Researcher: A histidine stands among the largely hydrophobic residues of this site, on a globin domain-containing protein from Chloroflexota.

The target sequence is MNAPLLKESFELIAPQKEAFARQFYERLFTTYPQTRPLFASTDMRRQESALMATLAAVVAGVERGENLVPVLRKLGERHYRYGVQPEHYPLVGQALLATFSDFLGPRFTPAMQDAWVQAFEVISSQMIAAGEP

The starting minibinder, 84 residues long, is SNTTPIIALLDFFFPGVVAEIYIYFKRKKKKDGDEDEEDEELEEAAKEFIEYMKDLVEQKAKEGMLSPEVKKDLEEEIKEYENA

Folding the sequences together gives this model.
Amino acid sequence: MNAPLLKESFELIAPQKEAFARQFYERLFTTYPQTRPLFASTDMRRQESALMATLAAVVAGVERGENLVPVLRKLGERHYRYGVQPEHYPLVGQALLATFSDFLGPRFTPAMQDAWVQAFEVISSQMIAAGEP
Amino acid sequence: SNTTPIIALLDFFFPGVVAEIYIYFKRKKKKDGDEDEEDEELEEAAKEFIEYMKDLVEQKAKEGMLSPEVKKDLEEEIKEYENA
């Protein structure tokens, strides 16, 4: 993963992380309207905080050179048990990329986009592989 | 309609990732013997998201959005995080 580009793009959104996280869920709900009712009772402030904490932890782990594969495999096995299919993971990644692009405009360079695409592909492939026999 | 996998991925994924990464770093730092102020901040953040997961399970189960099997698995996951 490209730690410098992940860090740089994350630092650009961090001062307004609450707005970024809110826009992510609104993009998700707009793109997949069937998901909006599933969140009707969800405390969205806590959910948005969890999203931003996840992004921060991933960036920090990659920056430190941490091997997060064991974490991803454990999460993937659990989500496989929960019934998550491989085609469900792009919902998250596409909404994330679109939100970065909308939020940062031209500052979200093709190189930054490629870095996040690569990171998401690594994450999702590890999680998917963990659910297969 | 099968909403359980989508709920698991969209509601529980992010708090679960934070909790799992916390456990990974706690075990690594315990092994290395390196404790500091960042450890306390990480532990408090993890406790916040573990409590959020508990509230989510209660809420989604009350709404009939979780199969009994997934509810049980989530409760076991949360208990594992609390005991880490």

Modeller: That is the target's His79, which meets the first of the binder's three helices. All structures and binding effects here come from prediction, not laboratory measurement. Substituted residues are always the binder's, and their contacts the target's. The baseline is the best design so far.

Researcher: I'm considering isoleucine in place of Pro5, which touches Gly83 and Val84, and aspartate in place of Tyr52, which lies against Arg46 and hydrogen-bonds to Gln47. Better or worse than the start?

Modeller: Far worse; predicted binding drops. The mutant cannot be placed reliably on the target, so its contacts offer no explanation.

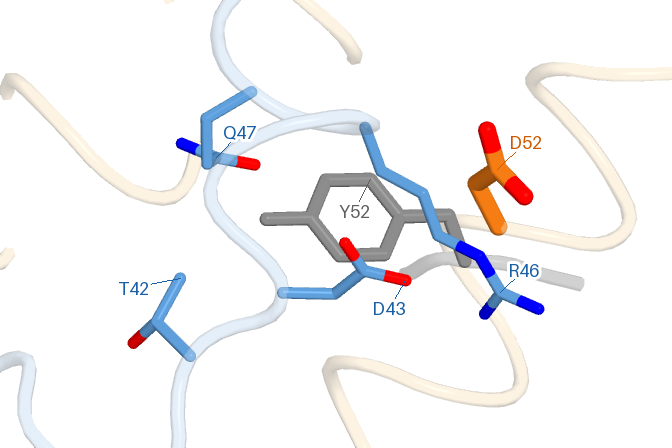
Aspartate (orange) in place of Tyr52 (gray), with target residues Arg46 and Gln47 (blue). Dashes in these pictures mark polar contacts in a single prediction; the text follows the consensus of the predictions, so the two can differ.

Researcher: Explain what isoleucine in place of Asp11 and asparagine in place of Phe49 do. Asp11 touches Phe39 and hydrogen-bonds to Thr42; Phe49 covers Ser49, Ala50 and Ala53.

Modeller: They enhance predicted binding, and both enter the baseline. Ile11 loses the Thr42 bond but keeps Phe39, plausibly a better neighbour for hydrocarbon than for charge. Asn49 touches only Ala50. Either substitution could be responsible.

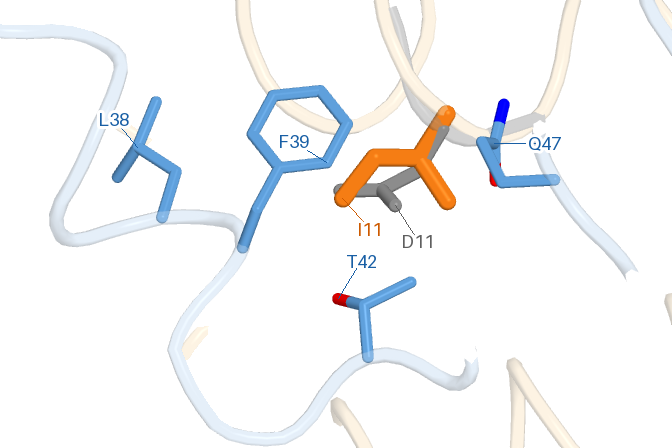
Isoleucine in place of Asp11, beside target Phe39 and Thr42.

Researcher: Say we put alanine in place of Pro5, by Gly83 and Val84, and leucine in place of Asp73, which pairs with Arg81 and touches Tyr82. Gain, loss or no real change?

Modeller: No real change is predicted, so the baseline stays. Alanine keeps proline's contacts, and leucine rests against Arg81 and Tyr82, perhaps offsetting the lost salt bridge.

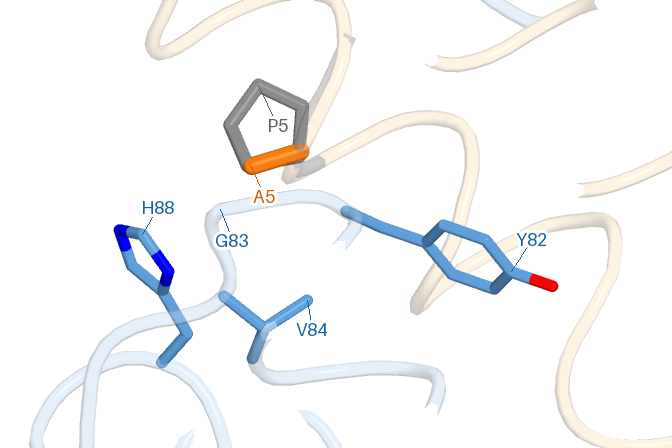
Alanine in place of Pro5, near target Gly83 and Val84.

Researcher: Is binding worse with isoleucine in place of Glu38, near the target's like-charged Glu63, and histidine in place of the binder's own Glu63, which hydrogen-bonds to Ser41?

Modeller: No, the predictions are comparable, and neither is kept. Ile38 has no stable partner and His63 only grazes Ser41. Relieved repulsion may balance lost polar contacts.

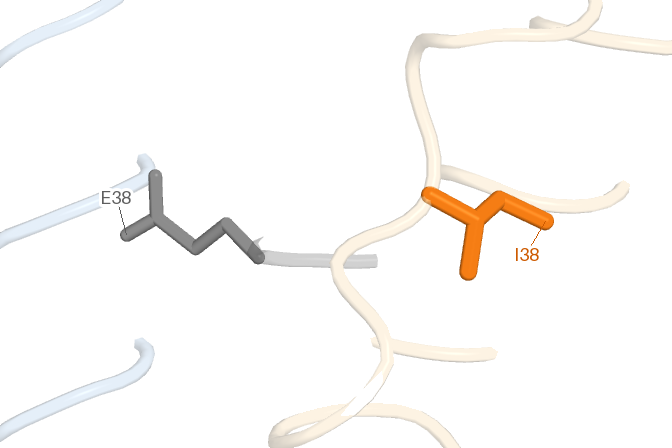
Isoleucine in place of Glu38, old binder overlaid on the new pose, with no target residue close enough to draw.

Researcher: Could you check tryptophan in place of Phe14, aspartate in place of Glu48, leucine in place of Asp55 and threonine in place of Asp73? Phe14 sits among Phe24, Ala50, Leu51, Thr54 and Val92. Glu48 and Asp55 pair with Arg46, Asp73 with Arg81. A stronger partner?

Modeller: No, a weaker one, as modelled. Trp14 keeps the pocket contacts and hydrogen-bonds to Tyr25, while only Asp48 retains its salt bridge. The larger ring may crowd the pocket, or the lost charges may matter.

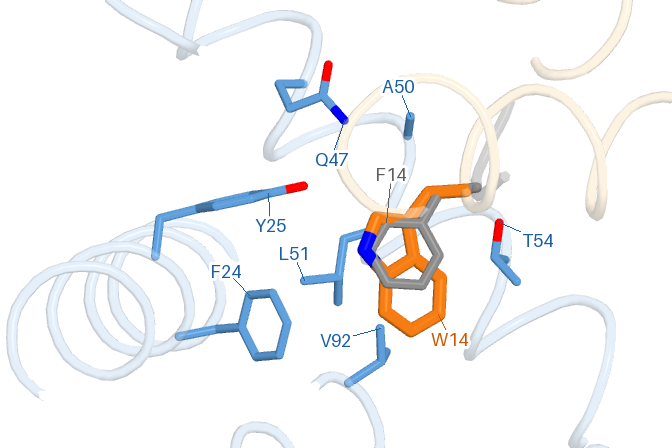
Tryptophan in place of Phe14, among target Phe24, Tyr25 and Leu51.

Researcher: I might order aspartate in place of that pocket's Phe14, tyrosine in place of Glu20, glutamine in place of Glu51 and aspartate in place of Glu80. Glu20 lies along Val71, Lys74 and Leu75 and pairs with Arg78; Glu51 grazes Arg46; Glu80 pairs with Lys74 and Arg78. Better or worse?

Modeller: Worse; computed binding drops sharply. Asp14 loses Phe24 and Val92, Tyr20 loses Leu75 and Arg78, and Asp80 keeps only Arg78. Burying a charge in a hydrophobic pocket is a likely contributor.

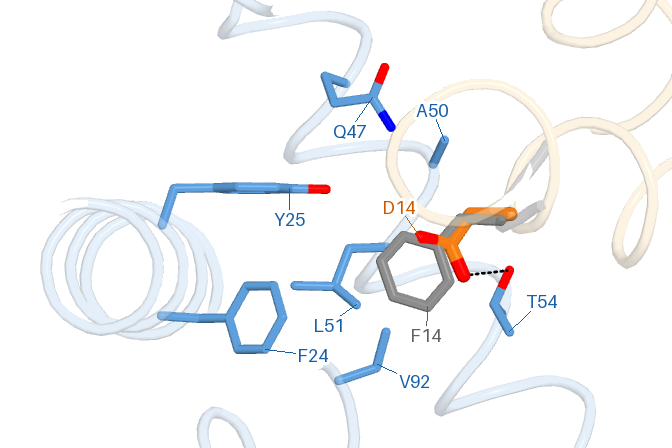
Aspartate in place of Phe14, with target Phe24, Thr54 and Val92.

Researcher: Explain the effect of aspartate in place of Glu20, glutamate in place of Asp55, isoleucine in place of Met65 and tryptophan in place of Asp73. The original acids pair with Arg78, Arg46 and Arg81 respectively; Met65 brushes Pro37 and Leu38.

Modeller: They impair predicted binding. Asp20 keeps its salt bridge but seems too short to reach Val71 and Lys74. Glu55 still pairs with Arg46, Ile65 has no lasting contact, and Trp73 offers only packing, so the cost may be shared.

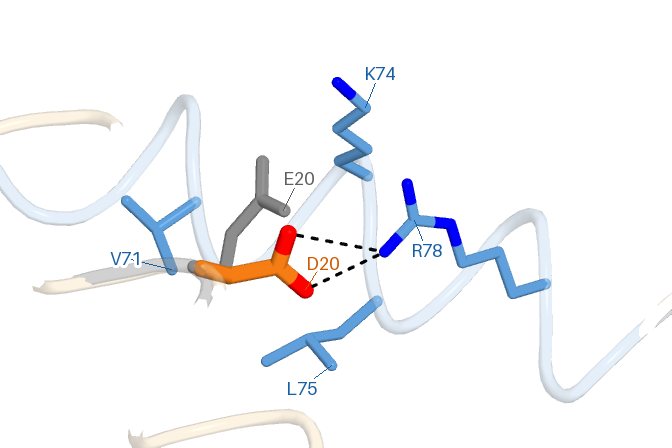
Aspartate in place of Glu20, with target Val71, Lys74 and Arg78.

Researcher: Suppose we engineer arginine in place of Phe25, which touches Gly61, Arg64 and Glu66, and glutamate in place of Lys30, which has no regular partner. Gain, loss or neither?

Modeller: Neither, by prediction, so the baseline stands. Arg25 pairs with Glu66 and hydrogen-bonds to Ala57's backbone, but repulsion from Arg64 may cancel the benefit. Glu30 stays off the interface.

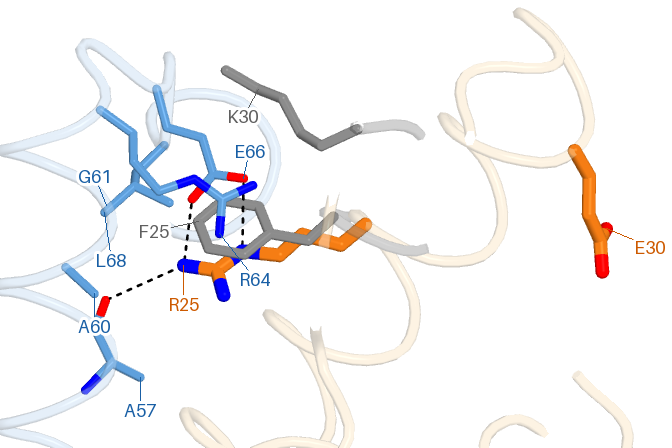
Arginine in place of Phe25 and glutamate in place of Lys30, with target Arg64 and Glu66.

Researcher: Is the mutant with phenylalanine in place of Leu9 and leucine in place of Phe13 worse? Leu9 nestles among Val84, His88, Tyr89 and Val92; Phe13 meets His79 and Met127.

Modeller: No, it is computed to be comparable and isn't adopted. Phe9 keeps the same neighbours, while Leu13 retains only His79. Both positions appear to allow some variation in hydrophobic shape.

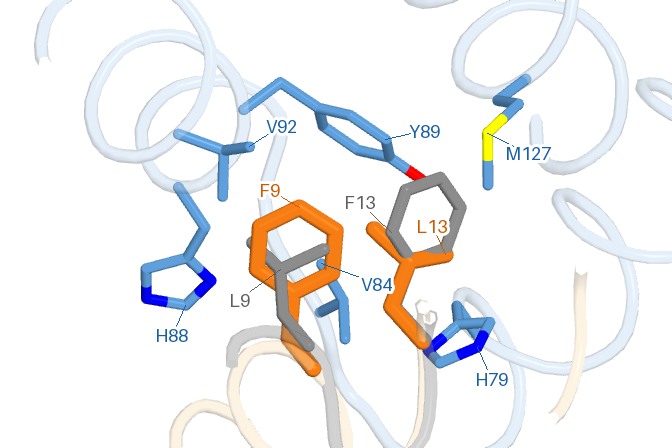
Phenylalanine in place of Leu9 and leucine in place of Phe13, with target His79, Tyr89 and Met127.

Researcher: Would glutamine in place of both Phe13 and Pro15, asparagine in place of Lys60 and lysine in place of Val70 make a stronger partner? Phe13 touches His79 and Met127, Pro15 touches Ala50, and Val70 touches Tyr82. Lys60 hydrogen-bonds to Thr42 and Leu38's backbone.

Modeller: No, a much weaker one is predicted. Gln13 trades Met127 for Arg78, Asn60 loses both hydrogen bonds, and the others keep their neighbours. Polarity at position 13 and shorter reach at 60 are plausible causes.

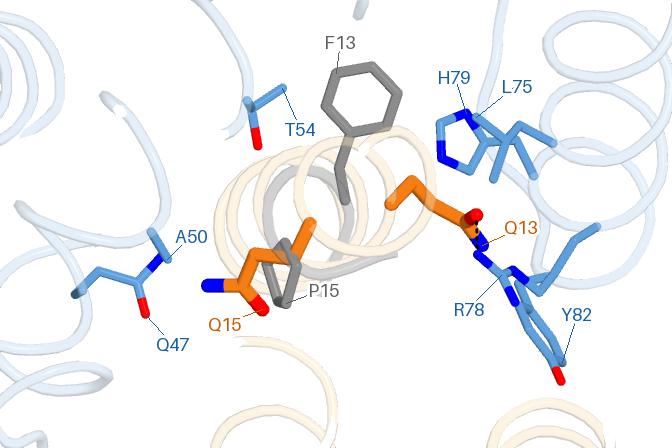
Glutamine in place of Phe13 and Pro15, with target Ala50, Arg78 and His79.

Researcher: I'm weighing methionine in place of Ala8, asparagine in place of Phe14, histidine in place of Val17 and tryptophan in place of Glu76. Ala8 touches Tyr82, Phe14 fills its pocket, Val17 meets Thr54 and Leu75, and Glu76 has no consistent contact. Better or worse?

Modeller: Far worse; modelled binding falls. Asn14 hydrogen-bonds to Tyr25 and Thr54 but loses Phe24 and Val92, while Met8 and His17 keep their partners. Polar bonds probably cannot repay the ring's lost packing, though that substitution isn't isolated.

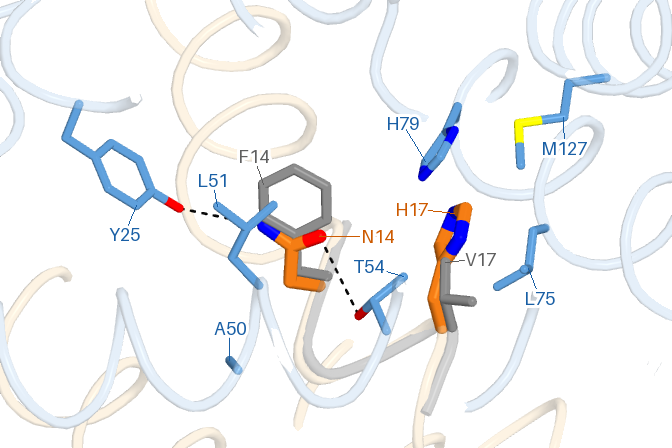
Asparagine in place of Phe14 and histidine in place of Val17, with target Tyr25, Thr54 and Leu75.

Researcher: Explain what happens with glycine in place of Ala8, against Tyr82, and histidine in place of Tyr52, which lies on Arg46 and Gln47 and hydrogen-bonds to Gln47 and Asp43's backbone.

Modeller: Predicted binding is impaired. His52 keeps Arg46 and the Gln47 bond but loses Asp43, and Gly8 merely skims His79 and Tyr82. Histidine's shorter reach or glycine's tendency to loosen helices could explain it.

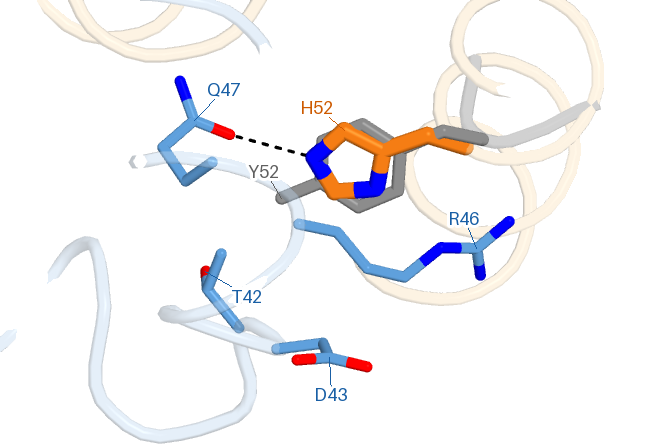
Histidine in place of Tyr52, with target Asp43, Arg46 and Gln47.

Researcher: Say we put phenylalanine in place of Leu9, methionine in place of Glu35, and leucine in place of both Met65 and Asp73. Leu9 sits by Tyr89, Glu35 lacks a stable partner, Met65 brushes Pro37 and Leu38, and Asp73 pairs with Arg81. Gain, loss or no real change?

Modeller: No real change in the prediction or the baseline. Phe9 adds His79, but the binder's Phe13 loses it, suggesting packing is just redistributed. Leu73 rests on Arg81 and Tyr82, and the loop substitutions make little contact.

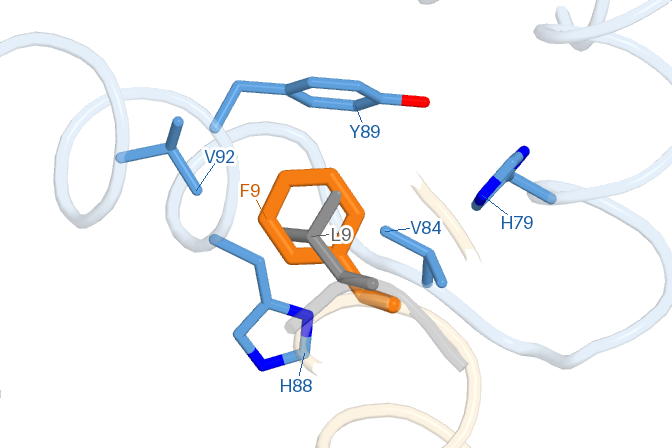
Phenylalanine in place of Leu9, among target His79, His88 and Tyr89.

Researcher: Take valine in place of Ile7, arginine in place of Phe25, leucine in place of Asp73 and glutamine in place of Glu77. Ile7 touches Leu38; Phe25 touches Gly61, Arg64 and Glu66; the acids pair with Arg81 and Arg78 respectively. Is this mutant worse?

Modeller: No, it's predicted to be better, and becomes the baseline. Val7 keeps Leu38 and Arg25 pairs with Glu66. Leu73 and Gln77 lose their salt bridges but still contact those arginines and Tyr82. Arg25 and Leu73 each appeared in neutral mutants, and the contacts don't clearly explain this gain.

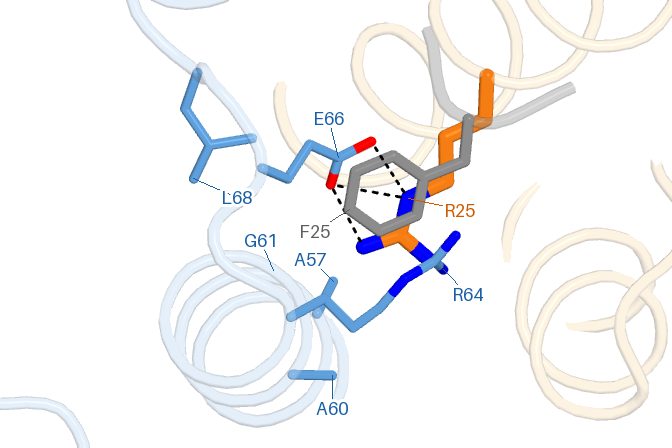
Arginine in place of Phe25, near target Arg64 and Glu66.

Researcher: Could you check whether phenylalanine in place of Asn49, on Ala50, and tryptophan in place of Val70, on Tyr82, give a stronger partner?

Modeller: No, a far weaker one, as computed. Phe49 regains Ser49 and Ala53, and Trp70 adds a hydrogen bond to Tyr82's backbone. These added contacts don't explain the loss, though either ring might be too bulky.

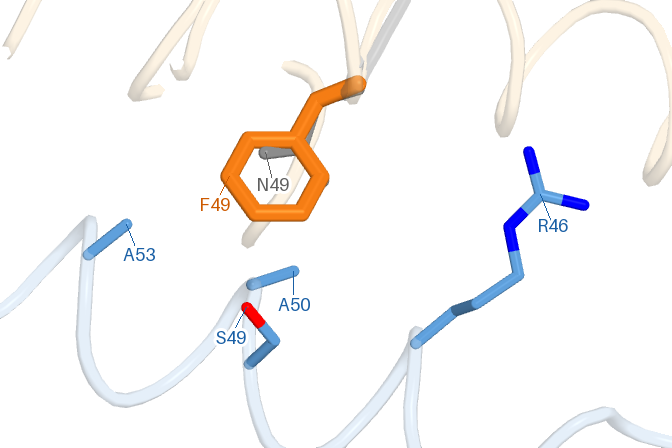
Phenylalanine in place of Asn49, with target Ser49, Ala50 and Ala53.

Researcher: I'm deciding on asparagine in place of Leu10, aspartate in place of Glu20, leucine in place of Asp36 and valine in place of Gln77. Leu10 contacts Leu28, Thr35 and Phe39; Glu20 spans Val71 to Arg78; Asp36 pairs with Arg64; Gln77 hydrogen-bonds to Tyr82. Better or worse?

Modeller: Worse; expected binding drops. Asn10 loses Leu28 and Thr35, Asp20 again loses Val71 and Lys74, and Leu36 and Val77 give up those polar links. Any of these losses could contribute.

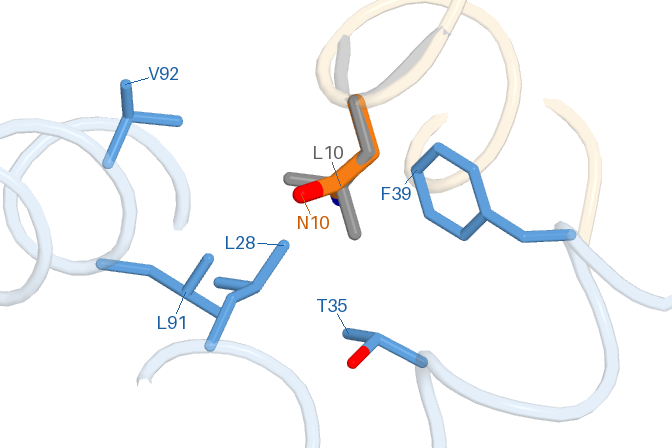
Asparagine in place of Leu10, with target Leu28, Thr35 and Phe39.

Researcher: Explain the effect of serine in place of Pro5, on Gly83 and Val84, and tyrosine in place of Met65, now against Leu38.

Modeller: They leave predicted binding essentially unchanged and aren't carried forward. Both keep their contacts, and Tyr65 adds a hydrogen bond to Pro37's backbone. These positions seem tolerant.

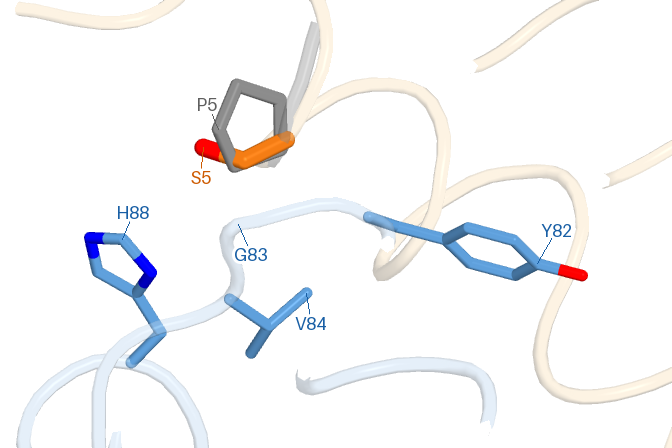
Serine in place of Pro5, beside target Gly83 and Val84.

Researcher: Say we introduce tyrosine in place of Pro15, arginine in place of Asp36, proline in place of Leu42 and phenylalanine in place of Tyr52. Pro15 touches Ala50, Asp36 pairs with Arg64, Leu42 grazes Ala57, and Tyr52 hydrogen-bonds to Asp43 and Gln47. Gain, loss or neither?

Modeller: A predicted loss. Tyr15 adds a bond to Arg46's backbone, but Phe52, lacking the hydroxyl, loses both hydrogen bonds, and Arg36 and Pro42 lose their contacts. Proline may also disturb the second helix.

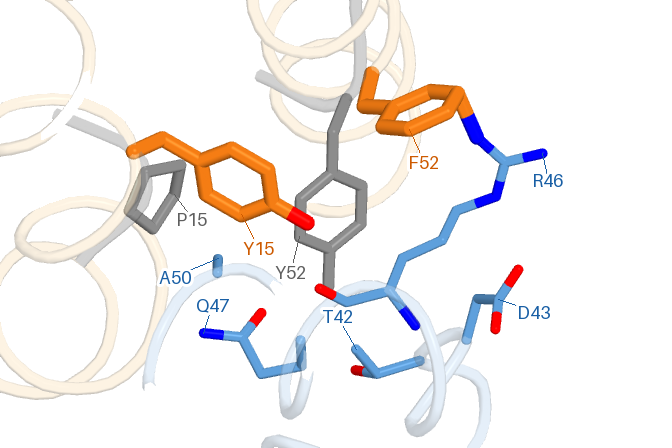
Phenylalanine in place of Tyr52 and tyrosine in place of Pro15, with target Arg46, Gln47 and Ala50.

Researcher: Which design is best overall?

Modeller: The one carrying Val7, Ile11, Arg25, Asn49, Leu73 and Gln77. It is predicted to bind far better than the start, with a confidently modelled interface.

Its sequence is SNTTPIVALLIFFFPGVVAEIYIYRKRKKKKDGDEDEEDEELEEAAKENIEYMKDLVEQKAKEGMLSPEVKKLLEEQIKEYENA

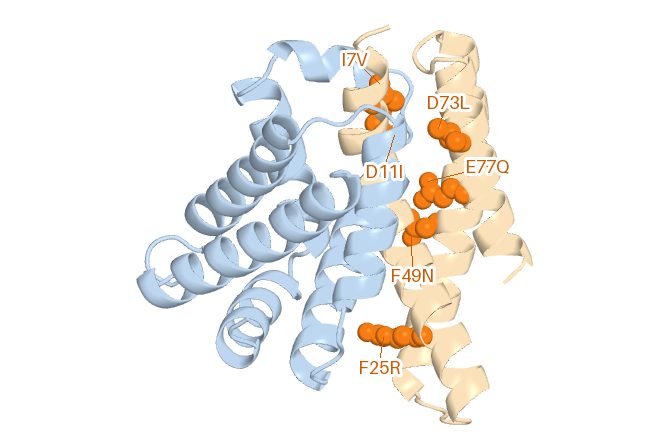
The final complex, target pale blue and binder pale orange, with side chains that differ from the start as orange spheres.

Researcher: What does this target want from a binder?

Modeller: Substitutions always came in groups, so individual preferences are inferred. The predictions favor a hydrophobic face on the binder's first helix: Phe14 in the pocket by target Phe24, Leu10 and Ile11 against target Phe39, and leucine or phenylalanine at positions 9 and 13.

Around that core, they favor polar side chains with enough reach: binder Glu20 along target Val71 to Arg78, Tyr52 to target Asp43 and Gln47, and Lys60 to target Thr42. Binder positions 73 and 77 can be uncharged, and 5 and 65 allow some variety.

They argue against polar or larger replacements for binder Phe14, polar residues at 10 or 13, shortening Glu20, removing Tyr52's hydroxyl, and placing large aromatics at 49 and 70 together.